Target, the TMAO reductase system sensor TorS from Cognatishimia (possibly a single domain of it): MLDHQKINQLRNDLGAEGFAEIVDIFYEEVEEVFGRIQNDGASGTDMHFLKGSGANVGFAAFSKTCQIAEHSLNEGAQADLDAVRSSFYQSKQAFVAEFLEDQS

Starting binder, a 119-residue nanobody: QVQLVESGGGLVQAGGSLRLSCAASGITSSIDQVGWYRQAPGKERELVAGIDLKSGFPYYADSVKGRFTISRDNAKNTVYLQMNSLKPEDTAVYYCAAFMVRRNPRAYWGQGTQVTVSS

In silico complex, binder last:
Amino acid sequence: MLDHQKINQLRNDLGAEGFAEIVDIFYEEVEEVFGRIQNDGASGTDMHFLKGSGANVGFAAFSKTCQIAEHSLNEGAQADLDAVRSSFYQSKQAFVAEFLEDQS
Amino acid sequence: QVQLVESGGGLVQAGGSLRLSCAASGITSSIDQVGWYRQAPGKERELVAGIDLKSGFPYYADSVKGRFTISRDNAKNTVYLQMNSLKPEDTAVYYCAAFMVRRNPRAYWGQGTQVTVSS
């Protein structure tokens, strides 16, 4: 679900606070796109953006799901946007669990 | 600080239904997501269903799609898991978890409620 090497590298490079800021910006960008595509529909460009954003923060499953959706939209087919949203929210929970590891 | 209390577990025959409740108390305004997890003896805890509280978007593990439904009642700070078409494989302790996913991420866990599905 998550790219642990990428996440650990980012945390080491940016520190815990810097990494948390980058992740918060990523969450805001994704939710803004989700809000817009709910009203206006999704494009391949939207999924390309989400794919890159997810890869940059180590949300590997989300990025892969966006890549699949991008391909479908670029071929003129419909995309499974519920799968895109599901992978995003499941990745958020996994990130909290792995970030805190010893949560009780 | 958030406290979670699960209820609604019990013994049920295969094919039956149960409705679990997760009541939250304390400072709940910063909770972003609520999830139901389960753990059977000798197995790892696994996600069953979750809901994003801002958007209301629900999501499910593949093993329960079409059978389980997560919902919420914001007025009561309560999240429900409606479990239909129960199978013996669904036997587990079910845990509610609440997540703050922003800058200071936190997870809060309930004590668990036993669900037993007899064949």

Numbering is sequential along each chain, with no antibody scheme applied. All structures and changes in binding described here are predictions, and none has been measured.

The site is helical. In the starting model, the binder's CDR2 lies along target residues Asp82 to Gln93, with Phe57 and Tyr59 flanking the target's Tyr89. CDR3 covers the target's Tyr27, Lys92, Gln93 and Val96. The binder's Gln33 (CDR1), Tyr37 (framework) and Tyr59 all hydrogen-bond to target Gln93. Each trial alters the incumbent, meaning the best design so far.

## Trial 1: Ser55 to Arg

The Ser55 to Arg variant, modelled with the target, is seemingly a weaker binder than the starting design. This CDR2 serine only grazes target Tyr89, and arginine only grazes target Gly35, forming no salt bridge. Nearby, binder Phe57 loses its packing on target Asp82 and Ser86, so the long side chain may disturb the loop for no return. Ser55 stays.

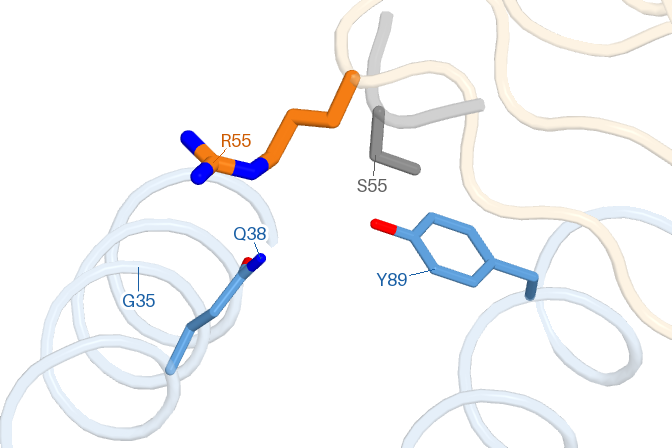
Ser55 to Arg near target Gly35, Gln38 and Tyr89, with the old side chain gray, the new one orange and target residues blue. Throughout, dashed lines are the polar contacts of just the one model drawn; the discussion ignores those that don't recur across predictions.

## Trial 2: Val101 to Glu

Benchmarked against the incumbent, the Val101 to Glu variant ranks higher for predicted binding. In CDR3, valine packs against target Tyr27, Lys92 and Val96. Glutamate gives up Tyr27, keeps the other two and adds a salt bridge to Lys92. It probably suits this spot because its methylenes still pack while its carboxylate answers the lysine's charge. The change is carried forward.

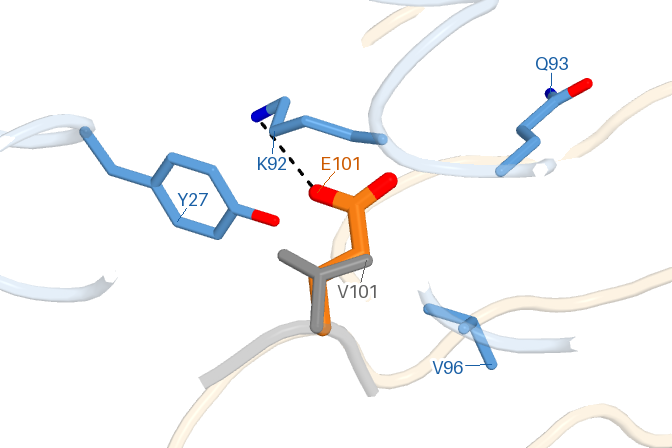
Val101 to Glu, with target Tyr27, Lys92, Gln93 and Val96.

## Trial 3: Gln33 to Thr, Asp52 to Leu

Together, Gln33 to Thr and Asp52 to Leu make for a far worse binder in the prediction. In the incumbent, both residues rest on target Tyr89, and Gln33 hydrogen-bonds to the Tyr89 backbone and to Gln93. Leucine would remove a like-charge encounter with target Glu31, while threonine may lack glutamine's reach. The variant cannot be placed reliably, and neither change can be singled out. Both are dropped.

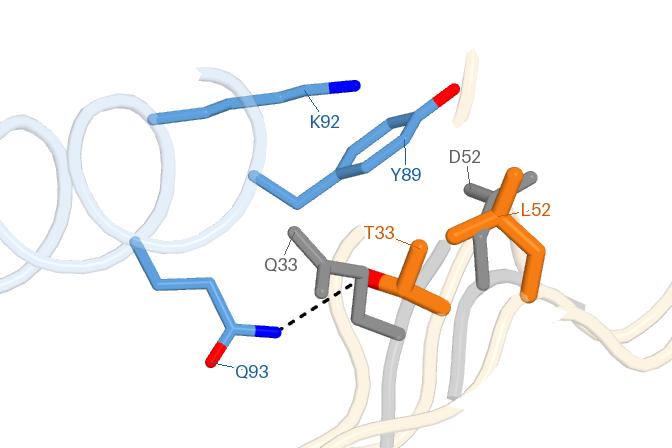
Gln33 to Thr and Asp52 to Leu, with target Tyr89, Lys92 and Gln93.

## Trial 4: Phe57 to Met

The sequence containing Phe57 to Met is predicted to bind much more loosely. The CDR2 ring lies against target Asp82, Arg85 and Tyr89, whereas methionine keeps only the last two. Binder Tyr59 also comes off target Gln90. In this design, a flexible chain may support the neighbouring contacts less well than a flat ring. Phe57 stays.

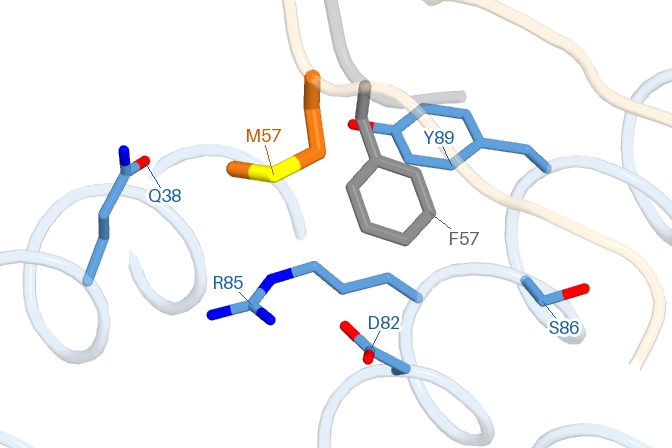
Phe57 to Met, with target Asp82, Arg85, Ser86 and Tyr89.

## Trial 5: Gly35 to Ile

Computed affinity is reduced after Gly35 to Ile. This CDR1 glycine hardly reaches target Gln93, and isoleucine packs against it. However, binder Gln33 and Tyr59 lose their hydrogen bonds to Gln93, and binder Leu47 leaves target Gln90. The hydrophobic bulk appears to crowd a polar junction, and gains elsewhere do not compensate. Glycine is retained.

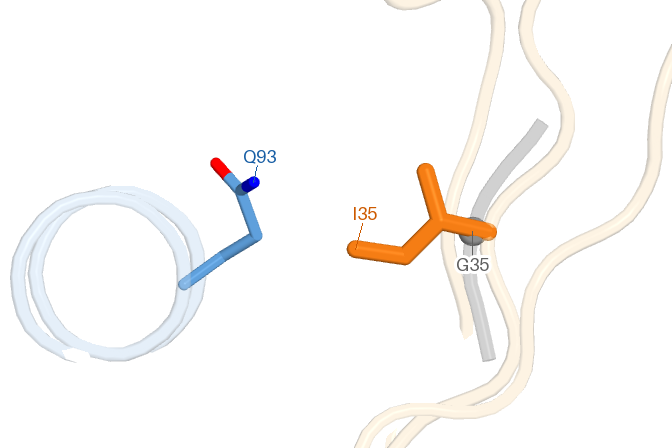
Binder Gly35 to Ile, with target Gln93.

## Trial 6: Gln33 to Glu

Modelled in the complex, the Gln33 to Glu variant looks a much weaker binder. Glutamate still hydrogen-bonds to target Gln93 but loses glutamine's packing and its bond to the target's Tyr89 backbone, perhaps because a carboxylate cannot donate a hydrogen bond. It forms a salt bridge with target Lys92, while binder Glu101 loses its own. The two acids seem to compete for one lysine. Gln33 stays.

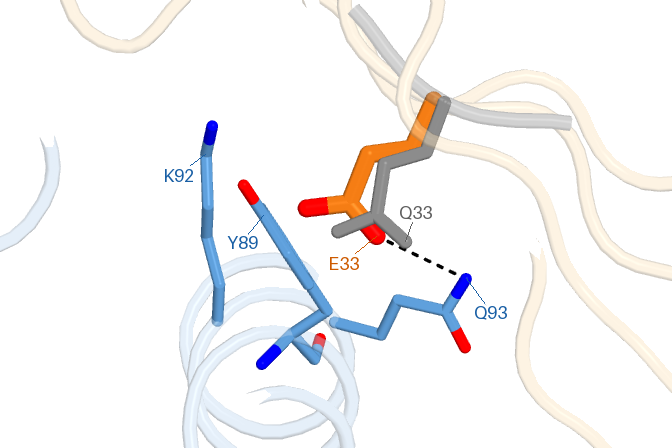
Gln33 to Glu, with target Tyr89, Lys92 and Gln93.

## Trial 7: Phe99 to Thr

Set against the incumbent, Phe99 to Thr ranks higher for modelled binding. The CDR3 phenylalanine packs on target Gln93 and Val96. Threonine keeps both, reaches target Ala97 and hydrogen-bonds to Gln93. Binder Gln33, Tyr37 and Tyr59 release their bonds to the Gln93 side chain, and Tyr37 now packs against and bonds to target Glu98. A small residue offering both a methyl and a hydroxyl plausibly fits this mixed surface better. Thr99 joins Glu101 in the incumbent.

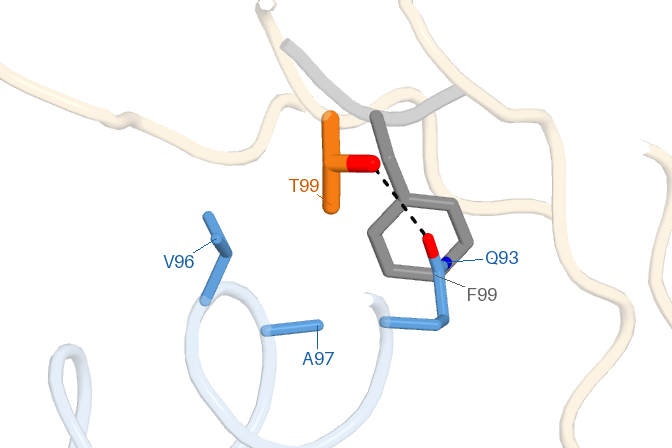
Phe99 to Thr, with target Gln93, Val96 and Ala97.

## Trial 8: Phe57 to Met

With Thr99 present, Phe57 to Met leaves predicted binding about unchanged. Methionine again holds only target Arg85 and Tyr89, giving up Asp82 and Ser86. This time, the backbone of binder Pro58 gains a hydrogen bond to target Ser86, which may offset the loss. The contrast with trial 4 suggests that the ring's value depends on the surrounding design. Phe57 stays.

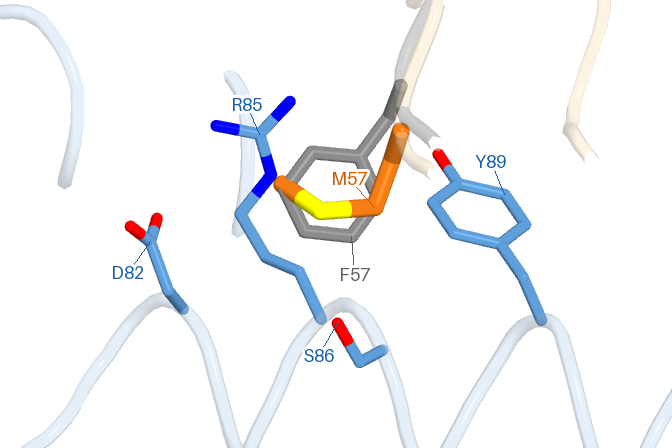
Phe57 to Met, with target Asp82, Arg85, Ser86 and Tyr89.

## Trial 9: Phe57 to His, Met100 to Phe

The sequence containing Phe57 to His and Met100 to Phe is expected to bind more tightly. Histidine preserves the ring's packing on target Asp82, Arg85 and Tyr89, and adds hydrogen bonds to the side chain and backbone of target Ser86. In CDR3, methionine has no lasting target contact and phenylalanine merely brushes target Val96. A polar ring on a partly polar surface is an appealing explanation, but neither change is tested alone. Both are carried forward.

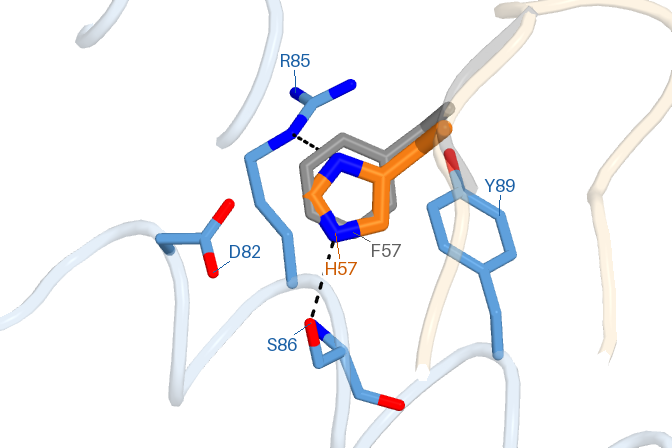
Phe57 to His, with target Asp82, Arg85, Ser86 and Tyr89.

## Trial 10: Pro58 to Arg

Predicted affinity after Pro58 to Arg is essentially unchanged. Either residue at this CDR2 position only skims target Ser86, so the new charge finds no partner. Binder His57 loses packing on target Asp82, while binder Gln33 gains some on target Gln93. The side chain at 58 seems to add little directly, and proline stays.

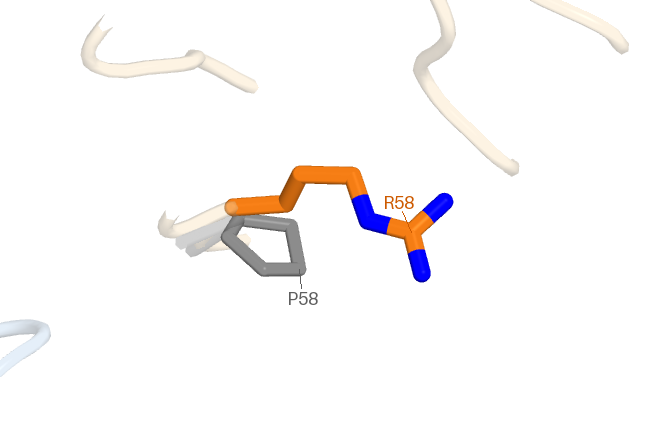
Pro58 to Arg, with no target residue close enough to be drawn.

## Trial 11: Gln33 to Asp

The modelled Gln33 to Asp variant appears to be a weaker binder. Aspartate packs against and hydrogen-bonds to target Gln93, but abandons glutamine's packing and backbone bond at target Tyr89. The bond from binder Tyr37 to target Glu98 also goes. Both acids tried at 33 lose the hold on Tyr89, suggesting that the neutral amide matters. Gln33 stays.

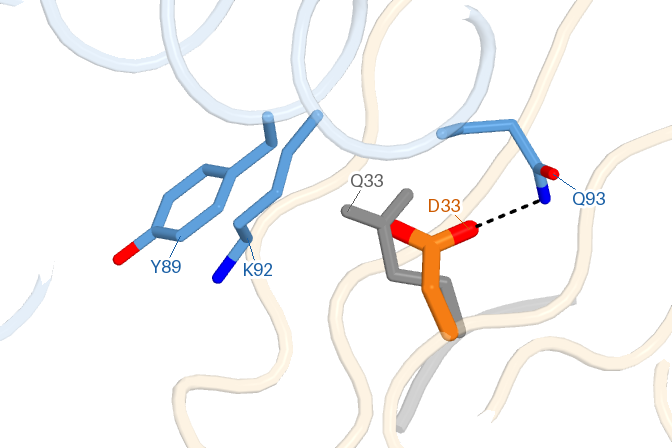
Gln33 to Asp, with target Tyr89, Lys92 and Gln93.

## Trial 12: Gly35 to Ser, Phe100 to Leu

Compared with the incumbent, the variant with Gly35 to Ser and Phe100 to Leu ranks far lower for predicted binding. Serine adds packing and a hydrogen bond at target Gln93, while leucine loses phenylalanine's faint contact with target Val96. In the binder's framework, Tyr37 lets go of target Glu98 and Leu47 of target Gln93. Crowding at 35 would echo trial 5, though the leucine may contribute. Neither change is kept.

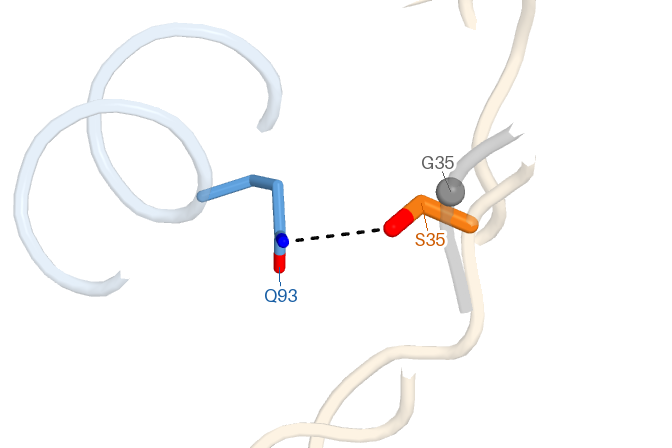
Binder Gly35 to Ser, with target Gln93.

## Trial 13: Ala107 to Arg

Ala107 to Arg makes for a much worse binder in the model. This CDR3 alanine sits against target Ala97. Arginine keeps that contact and forms a salt bridge with the target's Glu101, but the binder shifts and its Tyr37 loses contact with target Gln93 and Glu98. Accommodating the long side chain probably costs more than the charge pair returns. Ala107 stays.

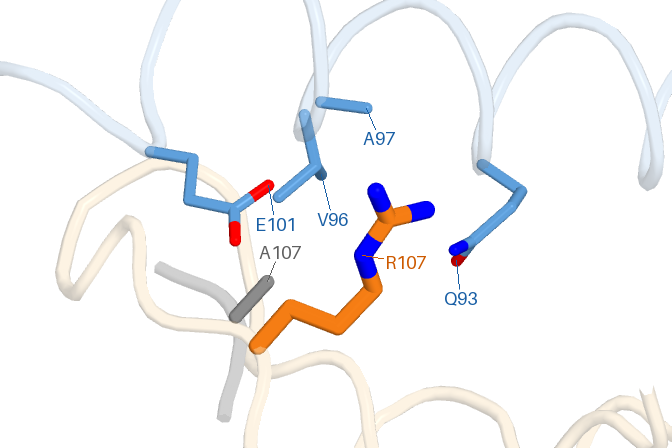
Ala107 to Arg, with target Gln93, Val96, Ala97 and Glu101.

## Trial 14: Thr99 to Asn

The sequence containing Thr99 to Asn is computed to bind far more loosely. Asparagine hydrogen-bonds to both the side chain and backbone of target Gln93 and still touches Val96, but lacks threonine's packing on Gln93. Packing also disappears between binder Gln33 and target Tyr89, His57 and target Asp82, and binder Glu101 and target Lys92. Threonine's compact, branched shape seems to matter more than an extra hydrogen bond, and it stays.

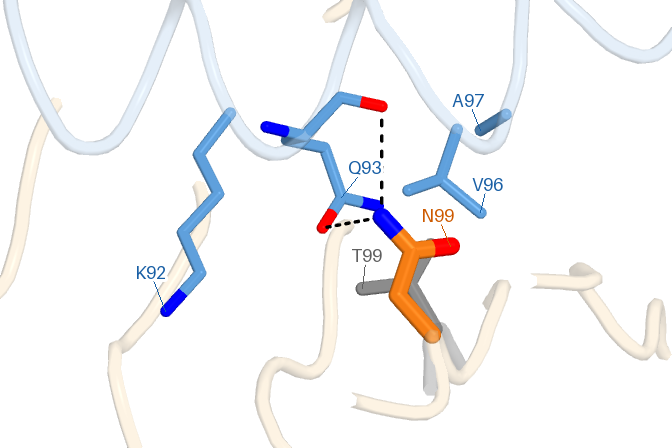
Thr99 to Asn, with target Lys92, Gln93, Val96 and Ala97.

## Trial 15: Tyr59 to Arg

Predicted affinity falls sharply after Tyr59 to Arg. The CDR2 tyrosine spans target Ser86, Tyr89 and Gln90. With arginine, no trustworthy arrangement of the complex emerges, so its contacts are unknown. A flexible, charged chain is probably a poor substitute for a broad ring on this uncharged patch. Tyr59 stays.

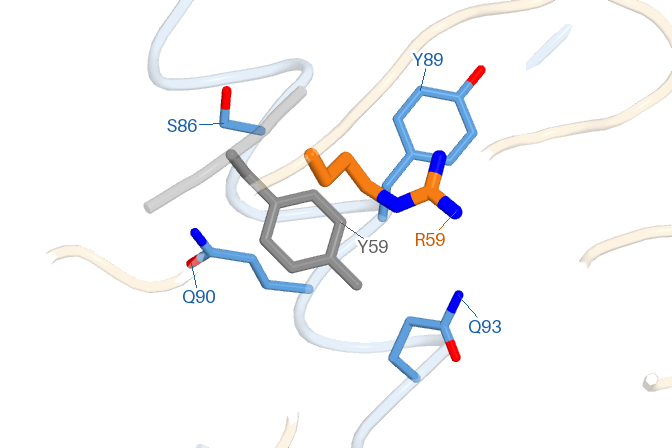
Tyr59 to Arg, with target Ser86, Tyr89, Gln90 and Gln93.

## Trial 16: Arg102 to Pro

In the modelled complex, the Arg102 to Pro variant is seemingly a weaker binder. The CDR3 arginine lies against target Tyr27 and forms a salt bridge with target Glu28, whereas proline makes no persistent contact. Losing this hold on a second stretch of helix is the likely cost, and proline may also constrain the loop. Arg102 stays.

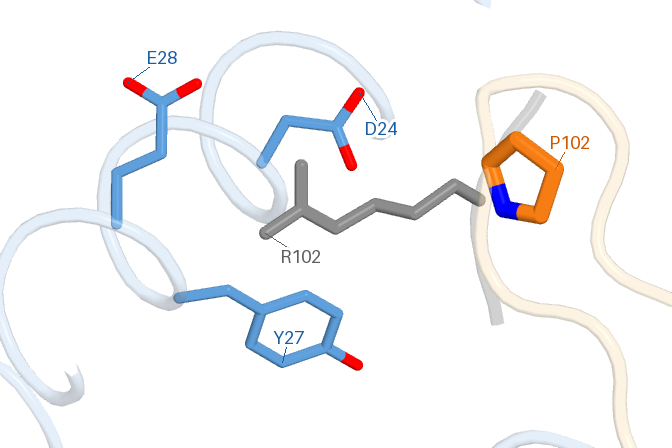
Arg102 to Pro, with target Asp24, Tyr27 and Glu28.

## Trial 17: Gly35 to Phe, Ala107 to Asp

The variant with Gly35 to Phe and Ala107 to Asp ranks far below the incumbent for predicted binding. It yields no dependable pose. Phenylalanine would bring bulk beside target Gln93, and aspartate would put a negative charge against target Ala97, near the target's Glu101. Either could be responsible, and both are dropped.

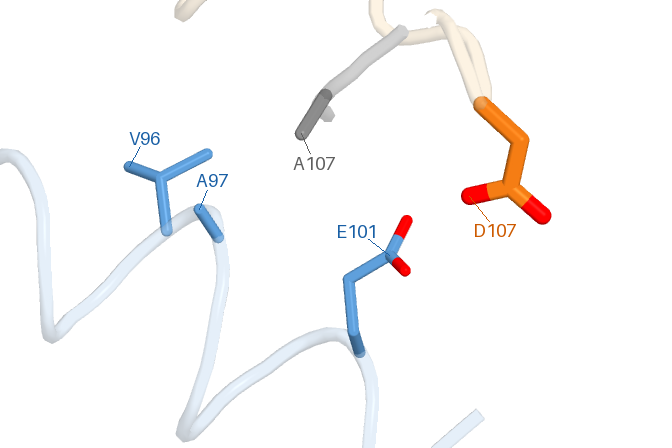
Ala107 to Asp, laid onto the earlier design's pose, with target Val96, Ala97 and Glu101.

## Trial 18: Pro58 to Ser, Pro105 to Glu

Pro58 to Ser with Pro105 to Glu is predicted to make a far worse binder. Serine, like proline, scarcely meets target Ser86. In CDR3, Pro105 packs against target Val96 and Leu100, which glutamate only grazes. Binder Tyr37 also loses target Glu98. A charge facing this hydrophobic patch is the likelier problem, although the changes are not separated. Both prolines stay.

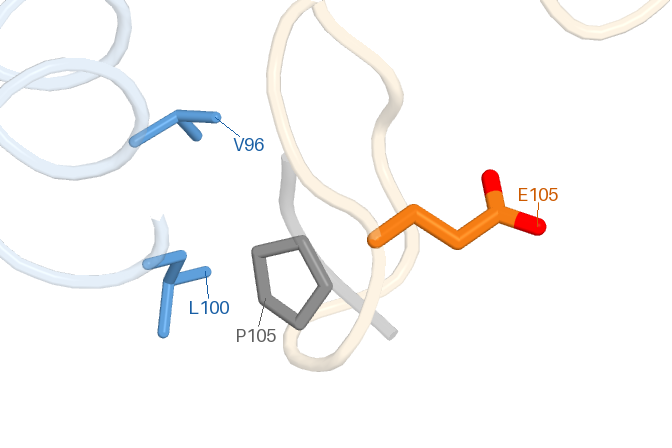
Pro105 to Glu, with target Val96 and Leu100.

## The final design

The best design overall comes from trial 9 and carries Phe57 to His, Phe99 to Thr, Met100 to Phe and Val101 to Glu. It is predicted to bind far better than the start, and its interface is modelled with confidence.

Final sequence: QVQLVESGGGLVQAGGSLRLSCAASGITSSIDQVGWYRQAPGKERELVAGIDLKSGHPYYADSVKGRFTISRDNAKNTVYLQMNSLKPEDTAVYYCAATFERRNPRAYWGQGTQVTVSS

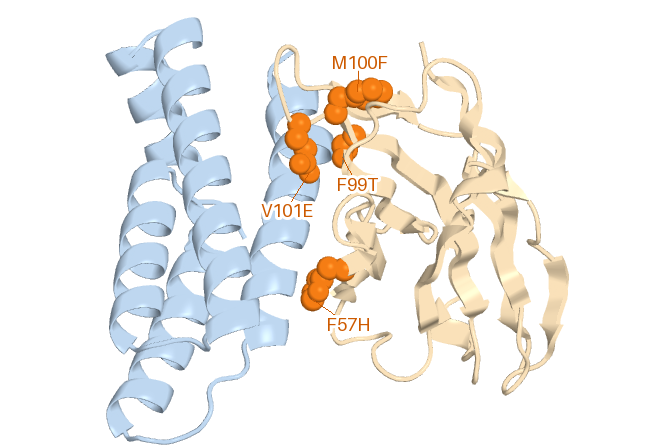
The whole final complex, with the target pale blue, the binder pale orange and side chains that differ from the start as orange spheres.

## What this target wants

Around target Tyr89, the predictions favor a neutral glutamine at binder 33, a tyrosine at 59 and a ring at 57. Histidine there also bonds to target Ser86, though it shares credit with binder Phe100. At target Gln93 and Val96, they favor threonine at binder 99, which both packs and hydrogen-bonds.

The favored charges are glutamate at binder 101 for target Lys92 and arginine at binder 102 for target Glu28. Compact, nonpolar residues at binder 105 and 107 appear to suit target Val96, Leu100 and Ala97. The binder's framework takes part too, with Tyr37 at target Glu98, Leu47 at target Gln93 and Trp109 at target Ala97 and Glu101.

The predictions disfavor acids at binder 33, bulk in place of Gly35, asparagine at 99, proline at 102 and arginine at 55, 59 or 107. A new salt bridge or hydrogen bond is no guarantee of better predicted binding, especially when it displaces existing contacts.